Substitutions in a minibinder against SpoIIAA-like

The target was the SpoIIAA-like protein from Alkalibacterium.

Target sequence: MIIRTNDLPYVIEVEIDGEITEEDIENFEAYFKQKKESLVNKAKLNLLMEIRSLDYTIDGLIKDIKFDTSHLDDFDKVAMVSDKKWAEIGEKLVKYMPQVEVRQFDPEEKEQAQAWVS

Starting binder sequence: SESAAERRRRGEEEFARDFLELAKRLLRRKEKKKKKKEKKEELSEEEEEEEEEEIEEDLQELLFMGLVRRLFGIKLPGAAEILEVLEAIAQ

Backbone model:
């Protein structure tokens, strides 16, 4: 997982292509805190998540659940940039986050996704 | 009218329930495939490919739900039962 630095004050961008490590999650959490602290008077951040592939394991998932220290919970908008396979899965997840507006974009629509979360 | 906290709790309960059901479905599909191999049942190429696609689709959906849970801080009520099923899948 790669965190894409940007000039958008309310937007975190990540690219998921392959393995997601514990270090990746720790880096994401640190970046999230840093960016949230830079906000003047509110608010929620927006997320742009580009998904190309996910190389995650059941053993990794078990470990993550056992060490649940979750604190990344205040997103307002989430743009998912992915192909149709991941889009179909992403559509199923919308109902679990009723406080978050989720929108799906094709890989060719990344600039539109960036505009929407800005 | 439902508050933001109540909406989050409802989403977390729904997530945990559906996550567990998906994990159980994945486990059942893997066990069914294993039993067919132990009995040396012959499947057509089409039937075998369909079974493998169903398992892969369930696995990918399960792993993606896990990532979303971690990144968005979705709490997981009933984690002990979920872990039992996941450990069985990993075996």
């Amino acid at each position: 997982m790669i965190i894409r630095t940007n000039d958008l004050p309310y937007v975190i961008e990540v690219e998921i292509d392959g393995e997601i490590t514990e270090e990746d999650i720790e880096n994401f959490e640190a970046y999230f805190k840093q960016k949230k602290e830079s906000l003047v008077n509110k608010a929620k951040l927006n997320l742009l998540m580009e998904i190309r592939s996910l190389d995650y394991t059941i053993d990794g998932l078990i470990k993550d659940i056992k060490f649940d220290t979750s604190h990344l919970d205040d997103f307002d908008k989430v743009a998912m940039v992915s192909d149709k396979k991941w889009a179909e899965i992403g559509e199923k997840l919308v109902k679990y986050m009723p406080q978050v507006e989720v929108r799906q974009f094709d890989p060719e629509e990344k600039e539109q996704a960036q505009a929407w979360v800005s | 009218s439902e508050s933001a906290a109540e909406r989050r709790r409802r989403g977390e309960e729904e997530f945990a329930r559906d996550f567990l059901e998906l994990a159980k479905r994945l486990l059942r599909r893997k066990e069914k495939k294993k039993k067919k191999k132990e009995k040396k049942e012959e499947l057509s190429e089409e039937e075998e490919e369909e079974e493998e696609e169903e398992i892969e689709e369930d696995l990918q959906e399960l792993l993606f739900m896990g990532l979303v849970r971690r990144l968005f801080g979705i709490k997981l009520p009933g984690a002990a039962e979920i872990l039992e099923v996941l450990e069985a899948i990993a075996q």

All structures were computer-generated, and the effects on binding were predicted from them rather than measured.

The first mutant combined R8E, R69Y and L71R, and was predicted to destabilize the complex relative to the starting design, which remained the incumbent, or best design so far. Binder Arg8 and Arg69 gave up salt bridges to target Asp73, Asp74 and Asp68, while Arg71 brought a charge against target Phe28 in place of leucine. Either the lost charge pairing or the charge beside a nonpolar ring could have been responsible.

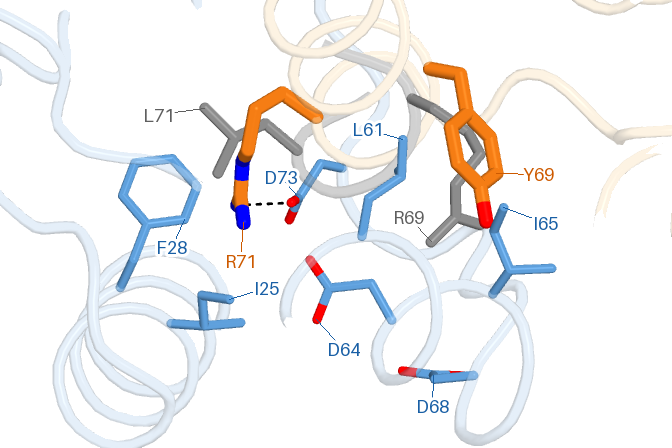
L71R and R69Y near target Phe28, Ile65 and Asp68, with old side chains gray, new ones orange and target residues blue. Dashes in these pictures mark polar contacts in a single prediction; the text goes by what most predictions agree on, which may be fewer bonds.

With R8Y, R70Q and L86M, the predicted strength of binding shrank. Binder Tyr8 and Met86 found additional packing, but Tyr8 could not keep the salt bridges to target Asp73 and Asp74, nor Gln70 those to Glu29 and Asp64. Extra packing apparently did not repay the loss of positive charge beside these acids.

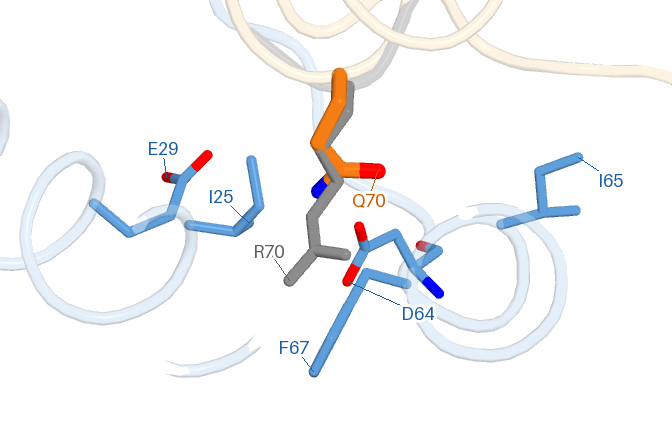
R70Q beside target Ile25, Glu29 and Asp64.

Together, L63V, F64M and R70H, all in the second helix, reduced predicted binding. The shorter Val63 no longer reached target Thr57 and Ile58, Met64 lost target Leu93, and His70 kept a hydrogen bond to target Asp64 but none of arginine's salt bridges. Any of these losses may have contributed.

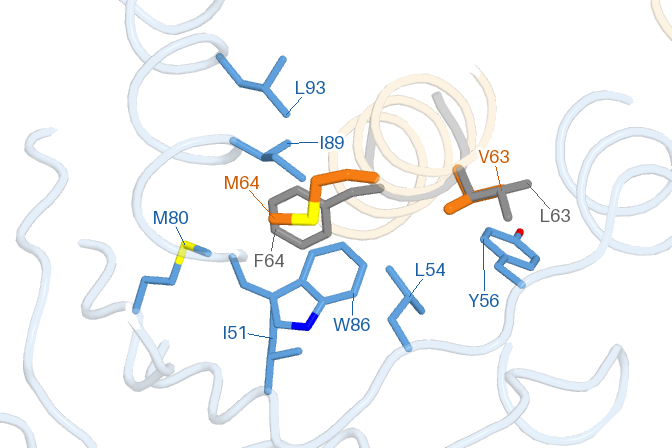
F64M and L63V among target Leu54, Tyr56, Trp86 and Leu93.

After F19L, F72Q and L83Y, the binder was expected to hold the target far more loosely than the incumbent did. Binder Phe72, at the end of the second helix, had nestled among target Leu47, Phe75, Val78 and Met97, whereas the polar Gln72 touched only Met97. Leu19 also lost target Leu61, and Tyr83 lost Ile65, suggesting a general cost in hydrophobic packing.

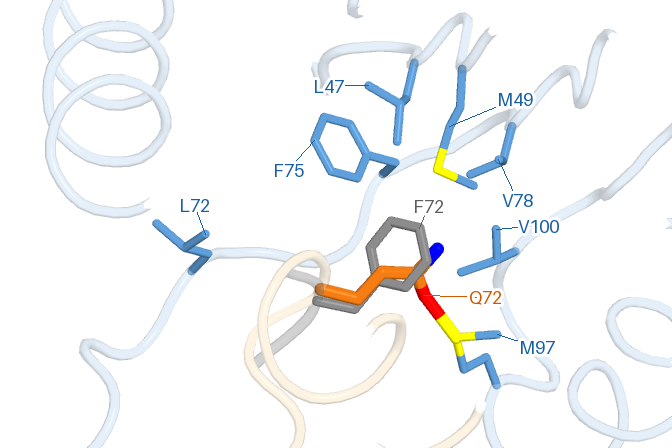
F72Q with target Leu47, Phe75, Val78 and Met97.

In the model, F72K alone left the binder far worse at binding. Lys72 formed a salt bridge with target Asp74 but abandoned Leu47, Phe75 and Val78. This single substitution isolated the position, and implied that a new charge pair was poor compensation for leaving a hydrophobic pocket unfilled.

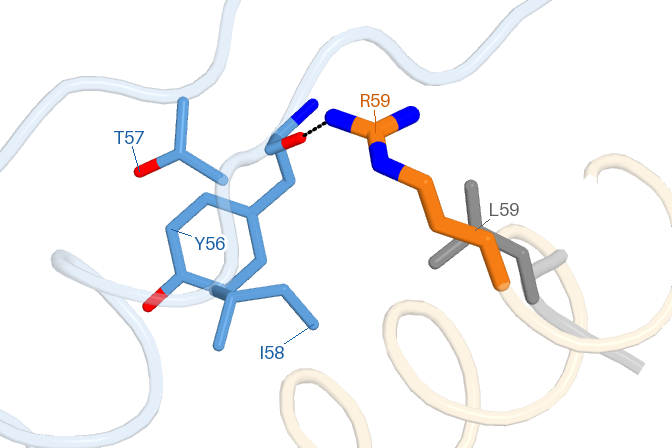
F72K with target Leu47, Asp74, Val78 and Met97.

The L59R mutant had computed binding on par with the incumbent's and was not kept. Binder Leu59 had rested on target Ile58, while Arg59 hydrogen-bonded to the backbone of target Tyr56. That bond may have offset the packing lost here and elsewhere.

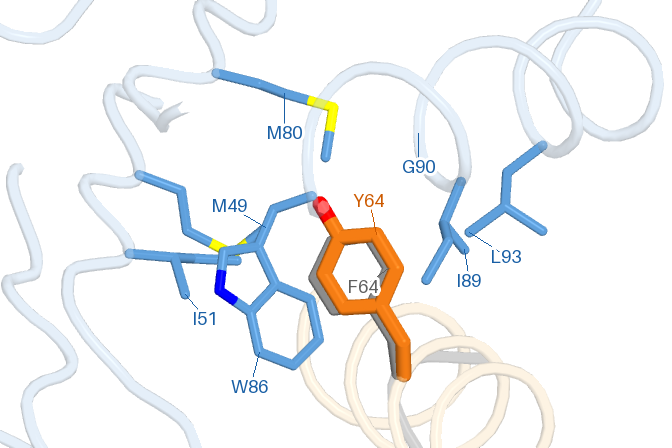
L59R beside target Tyr56, Thr57 and Ile58.

The combination of R7Y, F19W and F64Y left the modelled stability of the complex about unchanged, so the incumbent stayed. Binder Tyr7 still lay against target Pro98, Trp19 reached Ile65 as well as Leu61, and Tyr64 retained most of phenylalanine's neighbours, including target Trp86 and Leu93. Keeping aromatic rings at 19 and 64 probably preserved the fit.

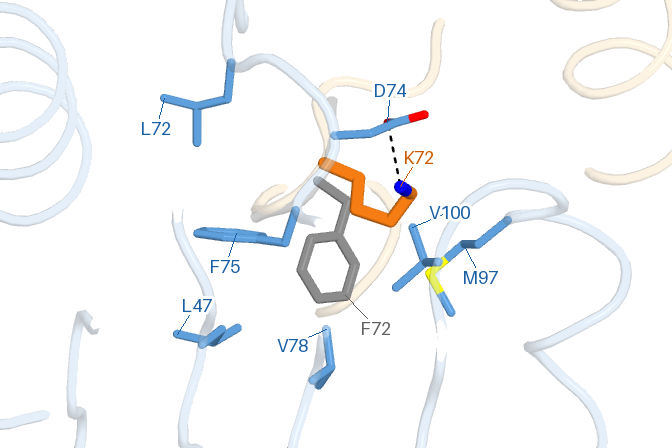
F64Y among target Ile51, Met80, Trp86 and Leu93.

For the mutant carrying R8H, F19Y and E61Y, predicted binding strength fell sharply. Binder His8 lost the salt bridges to target Asp73 and Asp74, Tyr61 lost the one to target Lys92, and Tyr19 only grazed target Leu61 and Ile65. Lost charge pairing was again a plausible cause, although it could not be separated from the poorer packing.

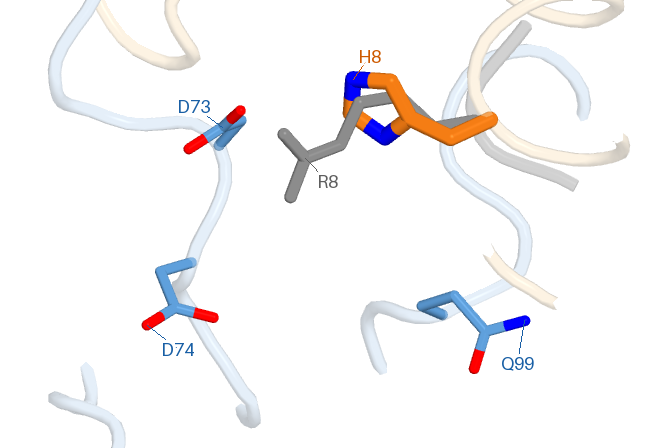
R8H near target Asp73, Asp74 and Gln99.

On its own, M65R boosted predicted binding, and this mutant became the incumbent. In the second helix, Met65 had leaned on target Leu93 and Tyr96; Arg65 kept the Leu93 contact and hydrogen-bonded to Tyr96. Arginine likely suited the site because its aliphatic stem can pack while its tip donates hydrogen bonds.

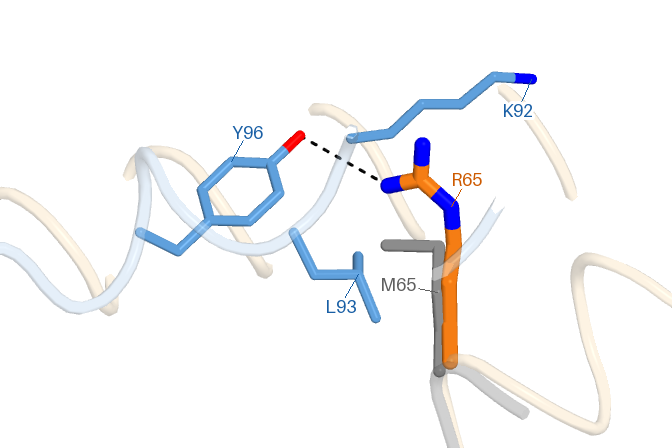
M65R with target Lys92, Leu93 and Tyr96.

After K75V, the binder was predicted to hold on about as tightly as the incumbent, and Lys75 was retained. Both side chains touched target Ser70 from the binder's loop, so the charge seemed to add little there.

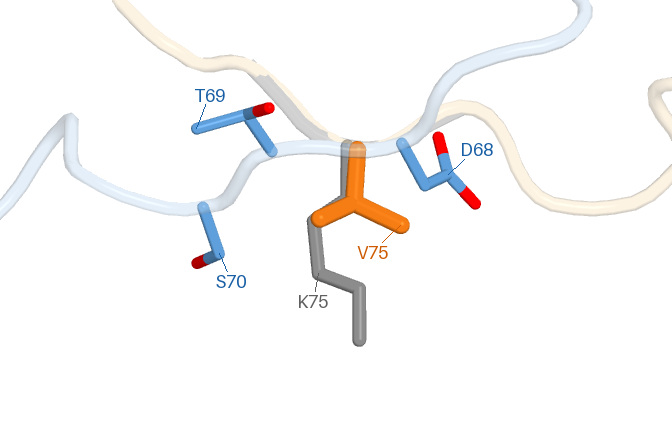
K75V beside target Asp68, Thr69 and Ser70.

In the model, L62G, F72I and G73T appeared to make the binder far worse at binding. No reliable pose emerged, so the new contacts could not be read. In the incumbent, Leu62 touched target Leu61, Phe72 filled its pocket, and the backbone of Gly73 hydrogen-bonded to target Ser70 and His71. Glycine can loosen a helix and branched side chains can restrict a turn, but these explanations remained conjecture.

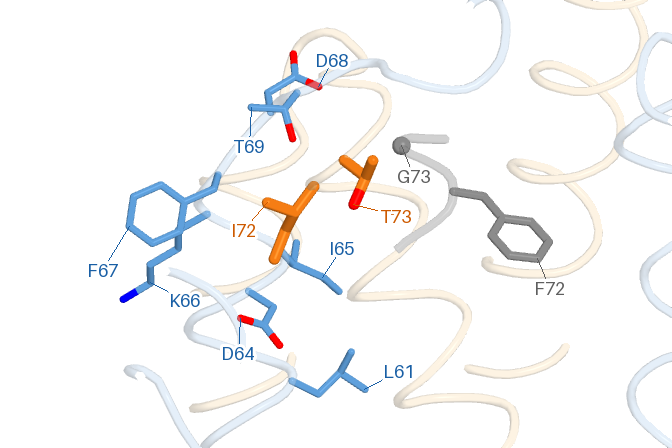
F72I and G73T laid onto the earlier design's pose, with target Asp64, Ile65, Phe67 and Asp68.

Next came F19I, R70E and L76R, whose computed binding was far weaker than the incumbent's. This mutant also could not be placed with confidence. Binder Arg70 had paired with target Glu29 and Asp64, which would probably repel a glutamate, and both Phe19 and Leu76 had covered the nonpolar target Ile65.

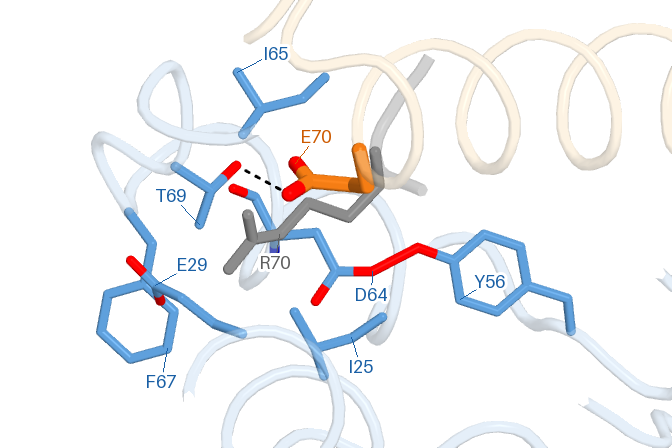
R70E with target Ile25, Glu29 and Asp64.

The substitutions F15M, D18W and L59W were predicted to destabilize the complex greatly. In the first helix, Trp18 gained packing but gave up aspartate's salt bridge to target Lys95 and hydrogen bond to Tyr96. Met15 and Trp59 still touched target Tyr96 and Ile58, respectively, yet binder Leu63 lost Thr57, Ile58 and Leu61 of the target. The bulky rings may have disturbed the surrounding fit.

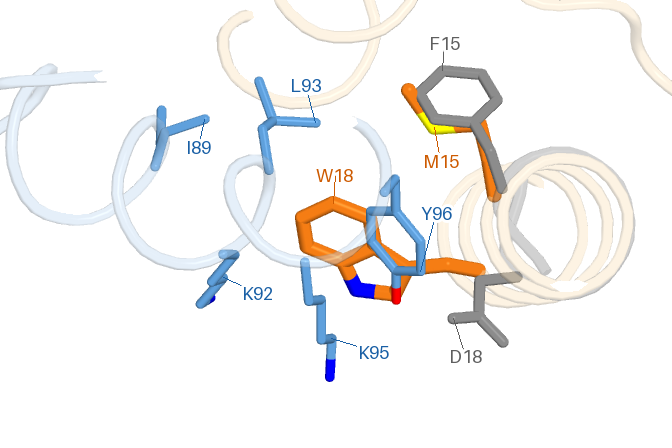
D18W and F15M near target Lys92, Leu93, Lys95 and Tyr96.

With L62P and F72W, predicted binding strength persisted at about the same level, and neither was adopted. Binder Trp72 kept target Val78 and Met97 and traded Leu47 and Met49 for Met80 and Val102, suggesting that the pocket accepted another large hydrophobic group. Pro62 scarcely reached target Leu61. Proline usually strains a helix, and the contacts did not explain why it was tolerated.

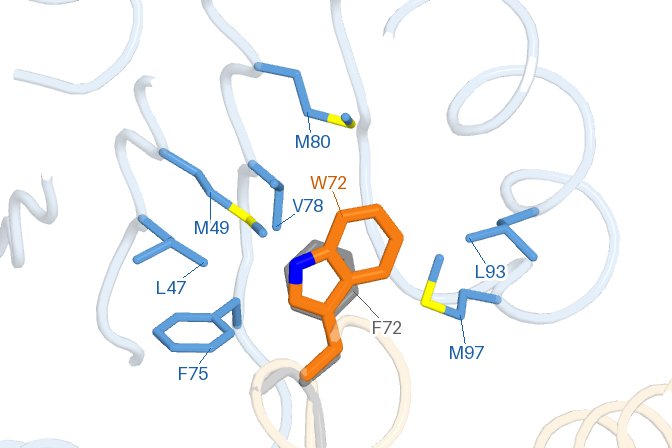
F72W among target Leu47, Val78, Met80 and Met97.

The pair E13R and A79K boosted predicted binding and joined M65R in the incumbent. In the third helix, Ala79 had only brushed target Ile65. Lys79 packed against it, hydrogen-bonded to the backbone of target Ile65 and Phe67, and formed a salt bridge with Asp68. Binder position 13 made no lasting contact before or after, but an effect through overall charge or helix stability could not be excluded.

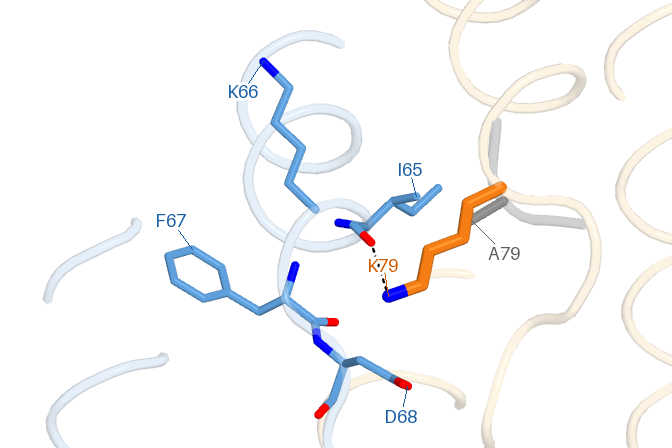
A79K beside target Ile65, Phe67 and Asp68.

After L71F, the binder's modelled grip was about as tight as the incumbent's, and leucine stayed. Phe71 added target Ile16 and Met49 to the existing contacts with Met1 and Phe28, but binder Leu59 and Leu63 lost target Ile58. A gain at one end of the helical contact may have been cancelled at the other.

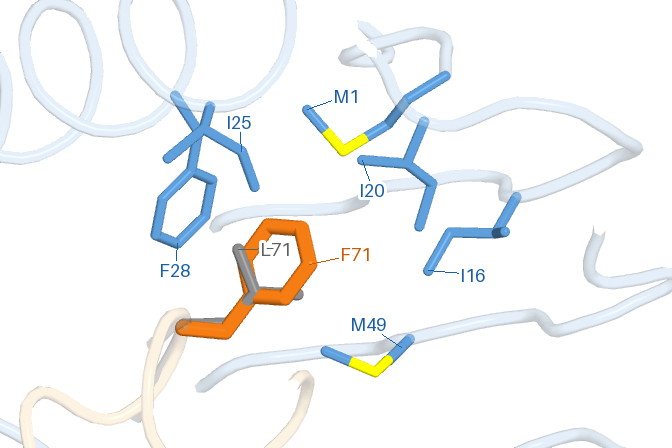
L71F among target Met1, Ile16, Phe28 and Met49.

In the model, A4R, F72M and I74M left the binder better at binding, and all were carried forward. Unlike alanine, Arg4 reached target Gln99, despite lying near the like-charged Lys44. Met72 kept target Val78 and Met97, exchanging Leu47 and Met49 for packing on Leu72, Phe75 and Val100, while Met74 added target Tyr96. Flexible, nonpolar methionines may have moulded well to this region, though no substitution could be credited alone.

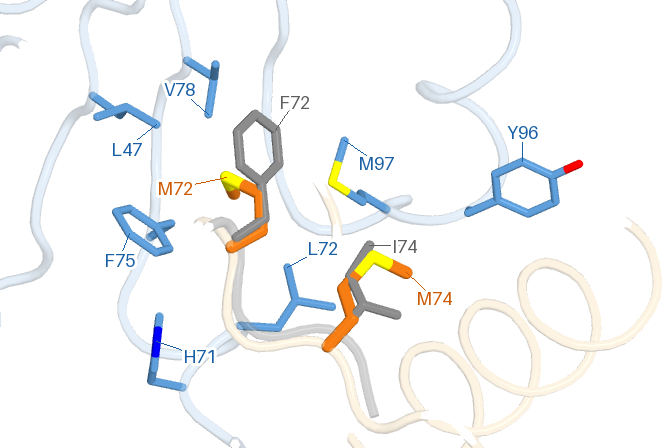
F72M and I74M with target Leu72, Phe75, Val78, Tyr96 and Met97.

For F64V with M74L, computed binding was weaker than the incumbent's. The small Val64 kept target Trp86 and Ile89 but lost Ile51, Leu54, Met80 and Leu93, and Leu74 retained only target Met97. Both sites were probably underfilled.

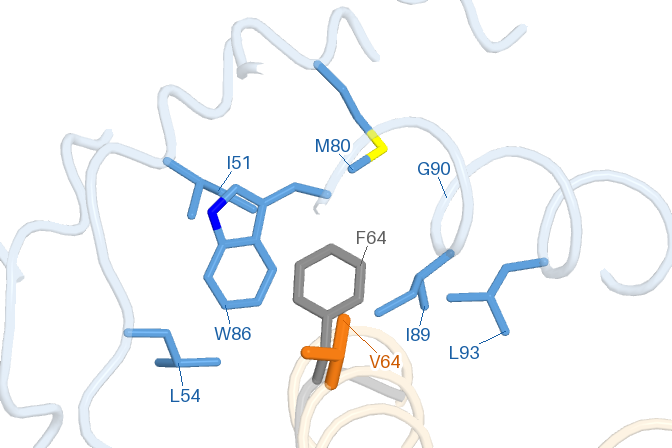
F64V among target Ile51, Met80, Trp86 and Ile89.

The pair E31R and K75D left the predicted stability of the complex about unchanged and was not kept. Binder position 31 had no persistent contact in either form, and Asp75 lost touch with target Ser70. As with valine earlier, the side chain at 75 seemed to matter little.

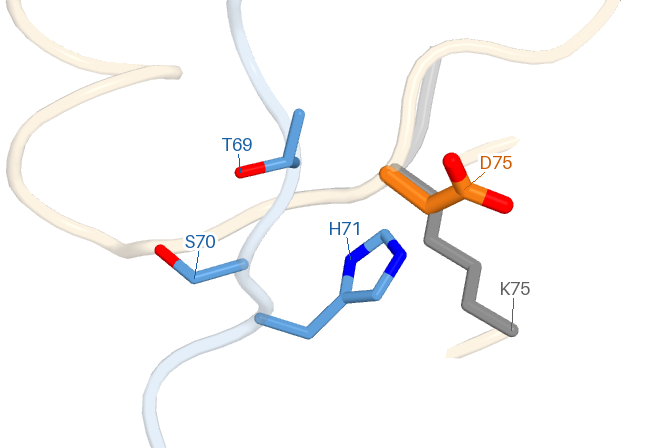
K75D near target Thr69, Ser70 and His71.

The best design overall carried A4R, E13R, M65R, F72M, I74M and A79K. Its interface was modelled with confidence, and it was predicted to bind far better than the starting design.

Final binder sequence: SESRAERRRRGEREFARDFLELAKRLLRRKEKKKKKKEKKEELSEEEEEEEEEEIEEDLQELLFRGLVRRLMGMKLPGKAEILEVLEAIAQ

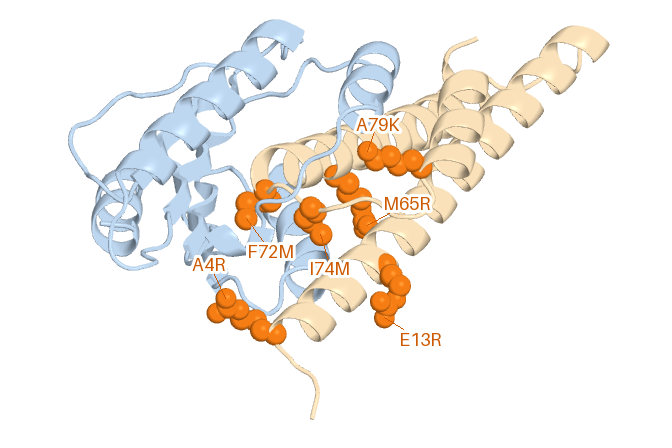
The final complex, with the target pale blue, the binder pale orange and side chains that differ from the start as orange spheres.

The predictions favored a hydrophobic core along the binder's second helix and the following loop. Position 64 did best with an aromatic ring against target Ile51, Met80, Trp86 and Leu93. Position 72 called for a large or flexible nonpolar side chain near target Val78 and Met97: phenylalanine and tryptophan served, and methionine, alongside Met74, featured in the best design. Hydrophobicity was no guarantee, since isoleucine there belonged to a much poorer mutant.

Around that core, the predictions favored matched polar groups: binder Arg65 at target Tyr96, the only gain isolated to one substitution, and binder Arg8, Arg70 and Lys79 facing target Asp73, Glu29, Asp64 and Asp68. They also favored keeping binder Asp18 by target Tyr96 and binder Glu61 by target Lys92, while position 75 was permissive. The clearest thing to avoid was lysine at 72. Combined substitutions also argued, less directly, against glutamine there, a smaller side chain at 64, and removal of the arginines at 8 and 70.